An arginine on a strand of bacterial deoxyribodipyrimidine photo-lyase, the target here, is the landmark of this site: it offers a charged tip for polar partners and a long stem for nonpolar ones. The starting 73-residue minibinder sets its sheet against that strand and a neighboring leucine-rich helix. All structures and outcomes below are computed predictions, and none comes from an experiment.

Target sequence: MKAAVVLFNRDLRVHDNPALASAARCEQVVPLFVLDDAILGSRFAAPNRLAFLLDSLRDLDESLGDRGARLVIRRGDPVKEAIGVAKDAGATEIHVSADYSAFARARERRLSEACEHERLELQIHPGVTVVPPGDLTP

Starting binder: MSEAIERVLERFLSEEERRKVLRFYNGAAIPILGNFVVAIFREGNRAEAVLLYGDPDDPRYREFARAVERALQ

Here is the predicted structure of the unmutated complex.
Amino acid sequence: MKAAVVLFNRDLRVHDNPALASAARCEQVVPLFVLDDAILGSRFAAPNRLAFLLDSLRDLDESLGDRGARLVIRRGDPVKEAIGVAKDAGATEIHVSADYSAFARARERRLSEACEHERLELQIHPGVTVVPPGDLTP
Amino acid sequence: MSEAIERVLERFLSEEERRKVLRFYNGAAIPILGNFVVAIFREGNRAEAVLLYGDPDDPRYREFARAVERALQ
């Protein structure tokens, strides 16, 4: 049985999500969101941003439920948590959407190094930006 | 969700507020308690309350967090 982890960061949706679509070729998919220090720190000084995040997580979990999956929520370092979840599930792959912010690029480098050490395949997929995509259909 | 954590939610939240709690497959939950929002994580027989929004010195938050962290003892 082949299993994959999908680590959600900014692309909190099931529709038109290349990372989720690619991971779904595996027999088991573990959708994961991690509340990290950036989220736990100053990012929630604005209650509207928190409300948007919570609504997005609710919508994501409901959409995953329609596809027979359930969202897993962790707190801590996204790299360590993704590796831990992958090992616990016997997953061989971690999938993530690309994000070009400085924090996301640093996290991506750390995740790539950790996956090499743990012999996990990391797949980085095109992300959906705030600019509407044209004919991006999976 | 653990029965013990649900009893803590019953102590602090109205029925309507309890219906709005985000509950996730691995036992994590995110209740909203008026002036603050807390994420609850479960790991083994321990629970942790993490403040997402609100005053960390609010006595209601402190009482809620203590109740959550003691619920599985």

That arginine is target R75. Every mutation is in the binder, and each trial is built on and compared with the running best.

## Trial 1: positions 24 and 25

F24->Y with Y25->L is predicted to impair binding greatly. Binder F24, on the first strand, originally rests against target D61, L71 and I73, with loop residue Y25 against target R70. The variant cannot be placed reliably, and neither mutation can be blamed alone.

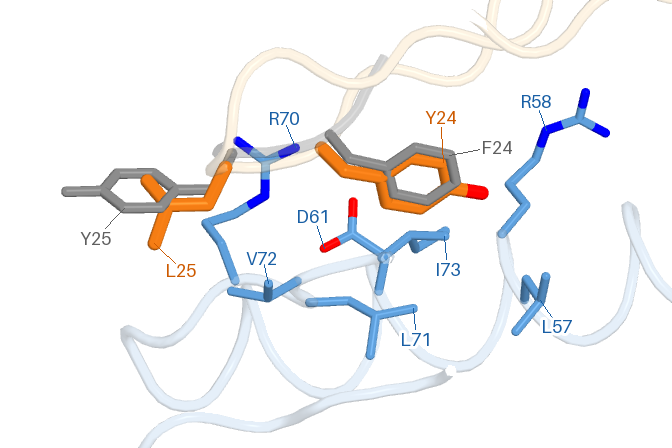
F24->Y and Y25->L near target D61 and R70 to I73, with old side chains gray, new ones orange and target residues blue. In every panel, a dashed line is a polar contact in that particular model; a bond that most other predictions lack is treated as absent in the text.

## Trial 2: position 41

F41->L underperforms in silico. From the binder's third strand, the phenylalanine spans target L35, I73, R74 and R75, whereas leucine reaches only R75. Binder F24 picks up target L57, but this apparently cannot replace the ring's broad coverage.

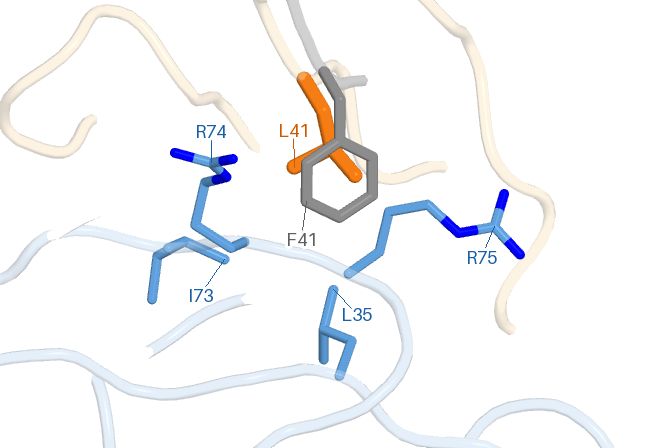
F41->L beside target L35, I73, R74 and R75.

## Trial 3: position 48

The E48->W variant is expected to be a weaker binder. The glutamate, on the fourth strand, lies against target R75 and forms a salt bridge with it. Tryptophan yields no dependable binding mode, perhaps because it removes the charge while adding bulk.

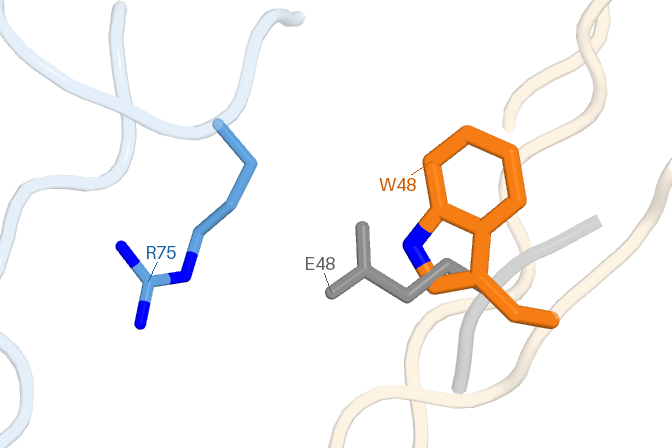
E48->W beside target R75.

## Trial 4: position 32

I32->R is predicted to improve binding and is carried forward. This loop isoleucine only grazes target L54, and the arginine makes no consistent contact, so the contacts do not explain the gain.

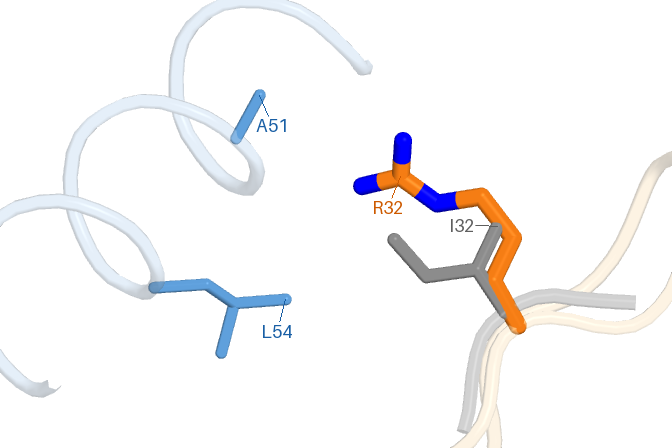
I32->R near target A51 and L54.

## Trial 5: position 23

R23->N, on the first strand, is predicted to weaken binding. Arginine just brushes target D61 and R70, while asparagine makes a backbone hydrogen bond to R70. Binder Y25 gains target V72, and binder A29 and P31 gain target L54. However, binder F24 loses target D61 and L71, and binder N26 loses target V72. This mixed exchange offers no clear cause.

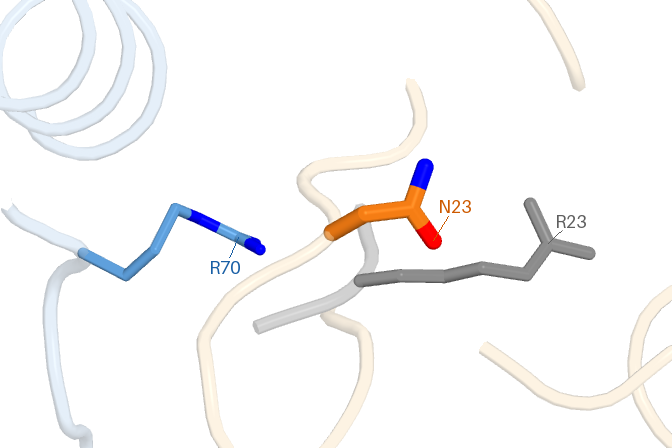
R23->N beside target R70.

## Trial 6: positions 26 and 53

Together, N26->S and Y53->L underperform badly in silico. In the running best, loop residue N26 touches target V72 and hydrogen-bonds to the backbone of target I73, while fourth-strand Y53 leans on target P47. No trustworthy placement emerges for the variant, and either change could be responsible.

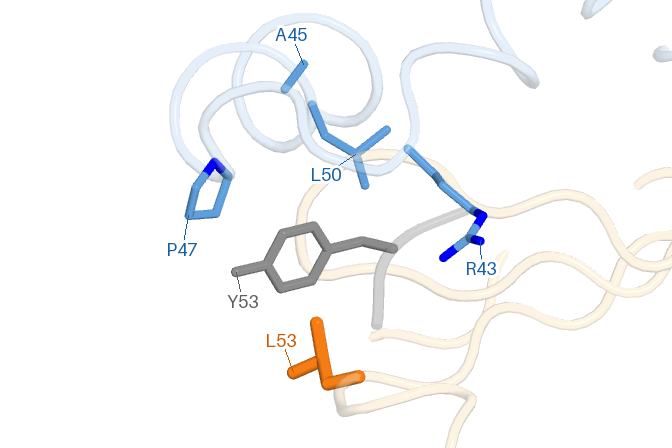
Y53->L, overlaid on the earlier design's pose, near target R43, A45, P47 and L50.

## Trial 7: position 41

With F41->Y, the design is expected to be a much weaker binder. Phenylalanine fits among target L35, I73, R74 and R75, but the tyrosine variant has no convincing docked position. The only addition is a hydroxyl, which may lack room or a hydrogen-bond partner there.

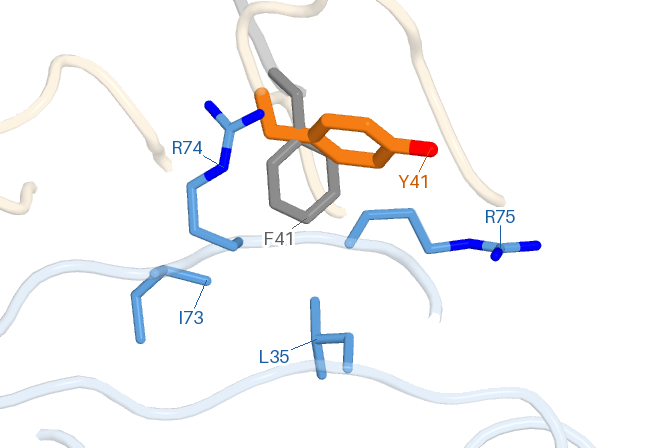
F41->Y among target L35, I73, R74 and R75.

## Trial 8: position 50

V50->Q outperforms the running best in silico and is kept. The fourth-strand valine simply rests on target R75, whereas the longer, polar glutamine hydrogen-bonds to it, a plausible source of the gain. Elsewhere, binder L22 trades target L54 for L57 and I73, binder R23 gains a backbone hydrogen bond to target R70, and binder F24 leaves target D61 and L71.

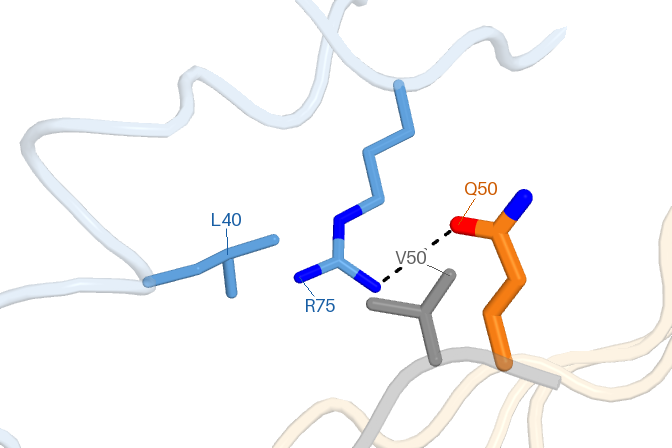
V50->Q beside target L40 and R75.

## Trial 9: positions 25 and 52

Combining Y25->A with L52->I is predicted to weaken binding sharply. Alanine retains tyrosine's contacts with target R70 and V72 and its backbone hydrogen bond with target L71. On the fourth strand, isoleucine meets target L50 where leucine met target L35 and R75. Hydrogen bonds from binder F24 to target R70 and from binder R32 to target N48 also disappear. The altered packing casts suspicion on position 52, though the pair does not isolate it.

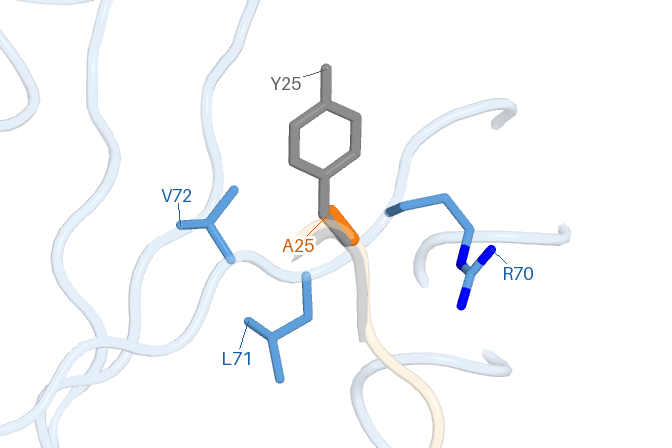
Y25->A beside target R70, L71 and V72.

## Trial 10: positions 9 and 51

L9->I plus L51->P is predicted to impair binding severely. Binder position 9, in the first helix, has no lasting target contact with either side chain. Fourth-strand L51 makes a backbone hydrogen bond to target R75, while the proline only skims target L40. The binder shifts, reversing the contact changes at its L22, R23 and F24 seen in trial 8. Either mutation might drive that movement.

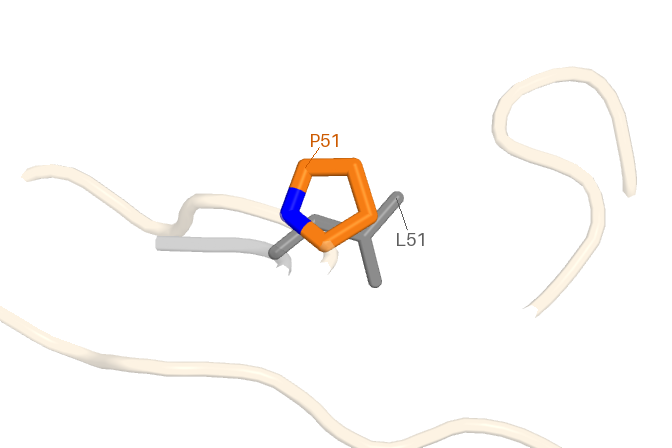
L51->P, with no target residue close enough to be drawn.

## Trial 11: position 53

Y53->A underperforms by a wide margin in silico. Tyrosine covers target P47, but alanine hardly reaches even target L50. Binder L52 gains target L50, while binder L22 loses target I73 and binder F24 loses its backbone hydrogen bond to target R70. Aromatic rings pack well against proline, and a methyl group is probably too small to substitute.

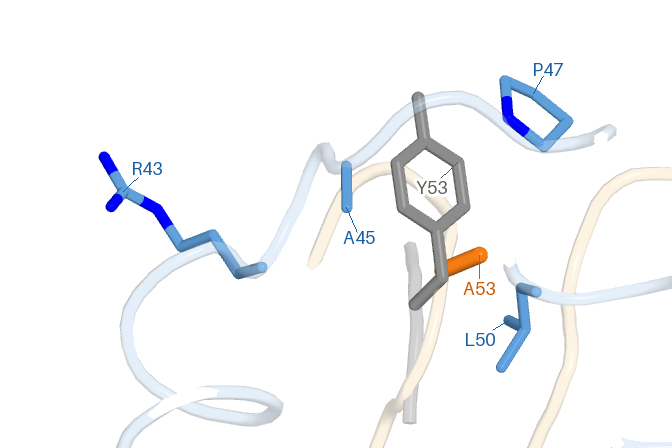
Y53->A near target R43, A45, P47 and L50.

## Trial 12: positions 25 and 51

Y25->A with L51->P is predicted to strengthen binding, and both join the running best. Alanine preserves the contacts with target R70, L71 and V72, and this time proline keeps the backbone hydrogen bond to target R75. Binder R32 loses its hydrogen bond to target N48, so the contacts leave the gain unexplained. In hindsight, L52->I and L9->I look like the liabilities in trials 9 and 10, although mutations can behave differently in combination.

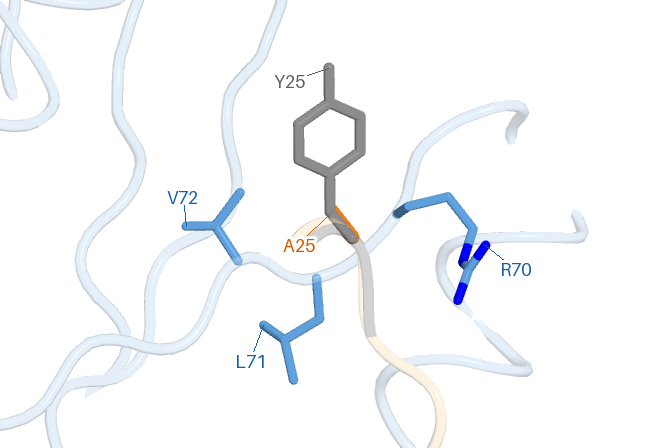
Y25->A alongside target R70, L71 and V72.

## Trial 13: positions 23 and 53

A variant carrying R23->G and Y53->F is expected to be a far weaker binder. Glycine keeps the backbone hydrogen bond to target R70, and phenylalanine still sits on target P47, so the contacts give no explanation. Glycine may loosen the first strand, or the tyrosine hydroxyl may matter.

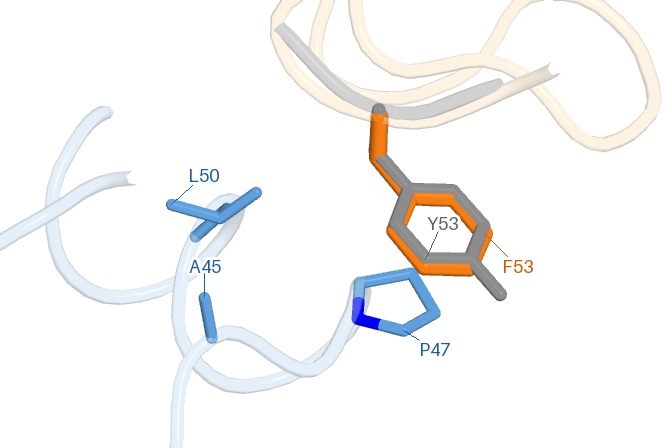
Y53->F near target A45, P47 and L50.

## Trial 14: position 25

A25->N is predicted to weaken binding greatly. Asparagine retains the backbone hydrogen bond with target L71 and the contact with target V72, but no longer lies against target R70. Both tyrosine and alanine make that contact, so the trouble may be asparagine's polarity or backbone preferences more than its size.

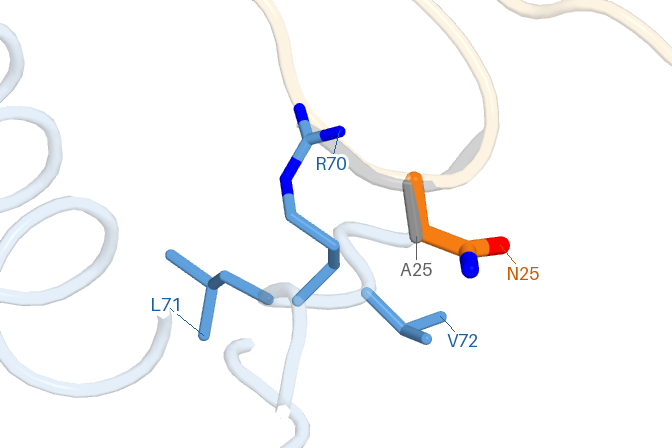
A25->N beside target R70, L71 and V72.

## Trial 15: position 21

V21->I leaves predicted binding about the same and is not adopted. Both side chains only brush target R58 from a binder loop, so the extra carbon seems to have little to engage.

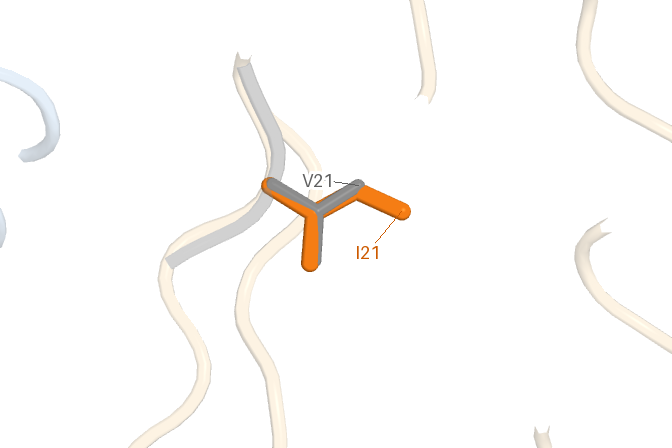
V21->I, with no target residue near enough to be shown.

## Trial 16: position 53

Y53->E is predicted to impair binding heavily. Tyrosine's packing against target P47 gives way to glancing contact with target P47 and L50. Contacts also rearrange farther off: binder K20 loses its backbone hydrogen bond to target R58, and binder L22 moves from target L57 to L54. A flexible, charged side chain is probably a poor match for this nonpolar patch.

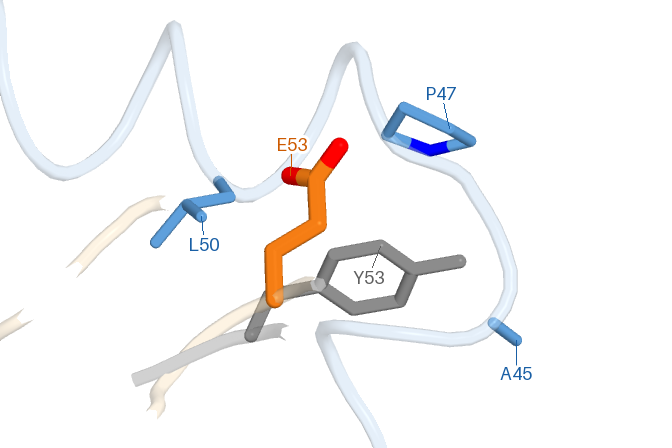
Y53->E near target A45, P47 and L50.

## Trial 17: position 24

In silico, F24->Q underperforms drastically. The phenylalanine presses against target I73 in the running best, and the glutamine variant has no reliable placement. A polar amide presumably cannot replace the ring's hydrophobic surface.

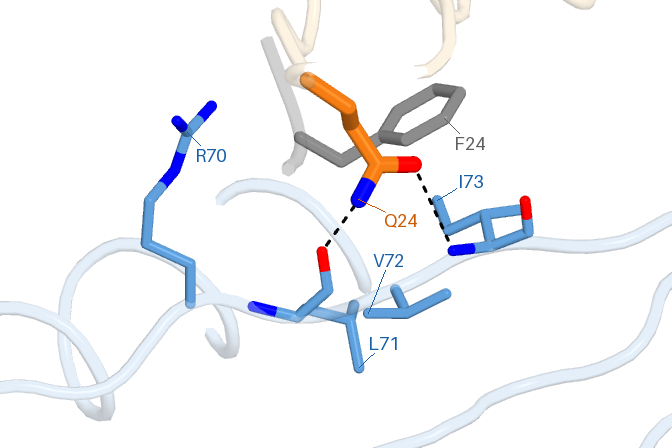
F24->Q near target R70, L71, V72 and I73.

## Trial 18: position 22

The L22->I variant is expected to be a much weaker binder. From the first strand, leucine reaches target L57, R58 and I73, whereas isoleucine meets target L54 and R58. Binder F24 gains target L57 and D61, and binder P31 loses target A51. The two side chains are equal in size, which suggests that the position of the branch matters.

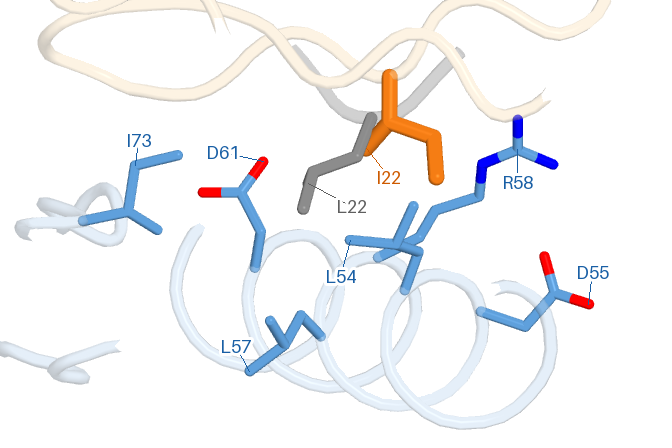
L22->I among target L54, L57, R58, D61 and I73.

## The final design

The overall best is the design from trial 12, carrying Y25->A, I32->R, V50->Q and L51->P. It is expected to be a much stronger binder than the start, and its interface is predicted with confidence.

Final binder: MSEAIERVLERFLSEEERRKVLRFANGAAIPRLGNFVVAIFREGNRAEAQPLYGDPDDPRYREFARAVERALQ

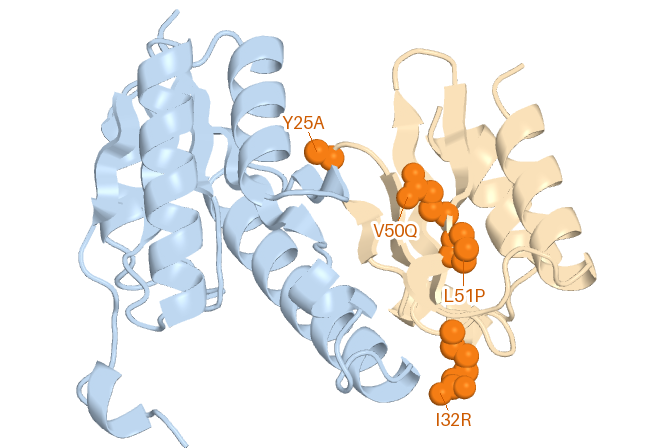
The final complex, with the target pale blue, the binder pale orange and side chains that differ from the start as orange spheres.

## What this target wants

The predictions favor closely fitted hydrophobic side chains around target I73: leucine at binder position 22 and phenylalanine at 24 and 41. They also favor tyrosine at 53 against target P47 and, less certainly, leucine at 52 against target L35, L40 and R75.

Hydrogen bonds frame this packing. Target R75 pairs with glutamine at binder position 50 and the backbone at 51, and glutamate is preferred to tryptophan at 48. Binder positions 23, 25 and 26 bond to the target stretch from R70 to I73, largely through backbone atoms. In the binder, alanine at 25 and proline at 51 are favored as a pair, and arginine at 32 is favored for reasons that remain unclear.

The predictions argue against leucine or tyrosine at binder position 41, isoleucine at 22, glutamine at 24, asparagine at 25, and alanine or glutamate at 53. Even conservative swaps deserve caution at the packed positions, where an added hydroxyl or a moved branch can bring a large loss in predicted binding.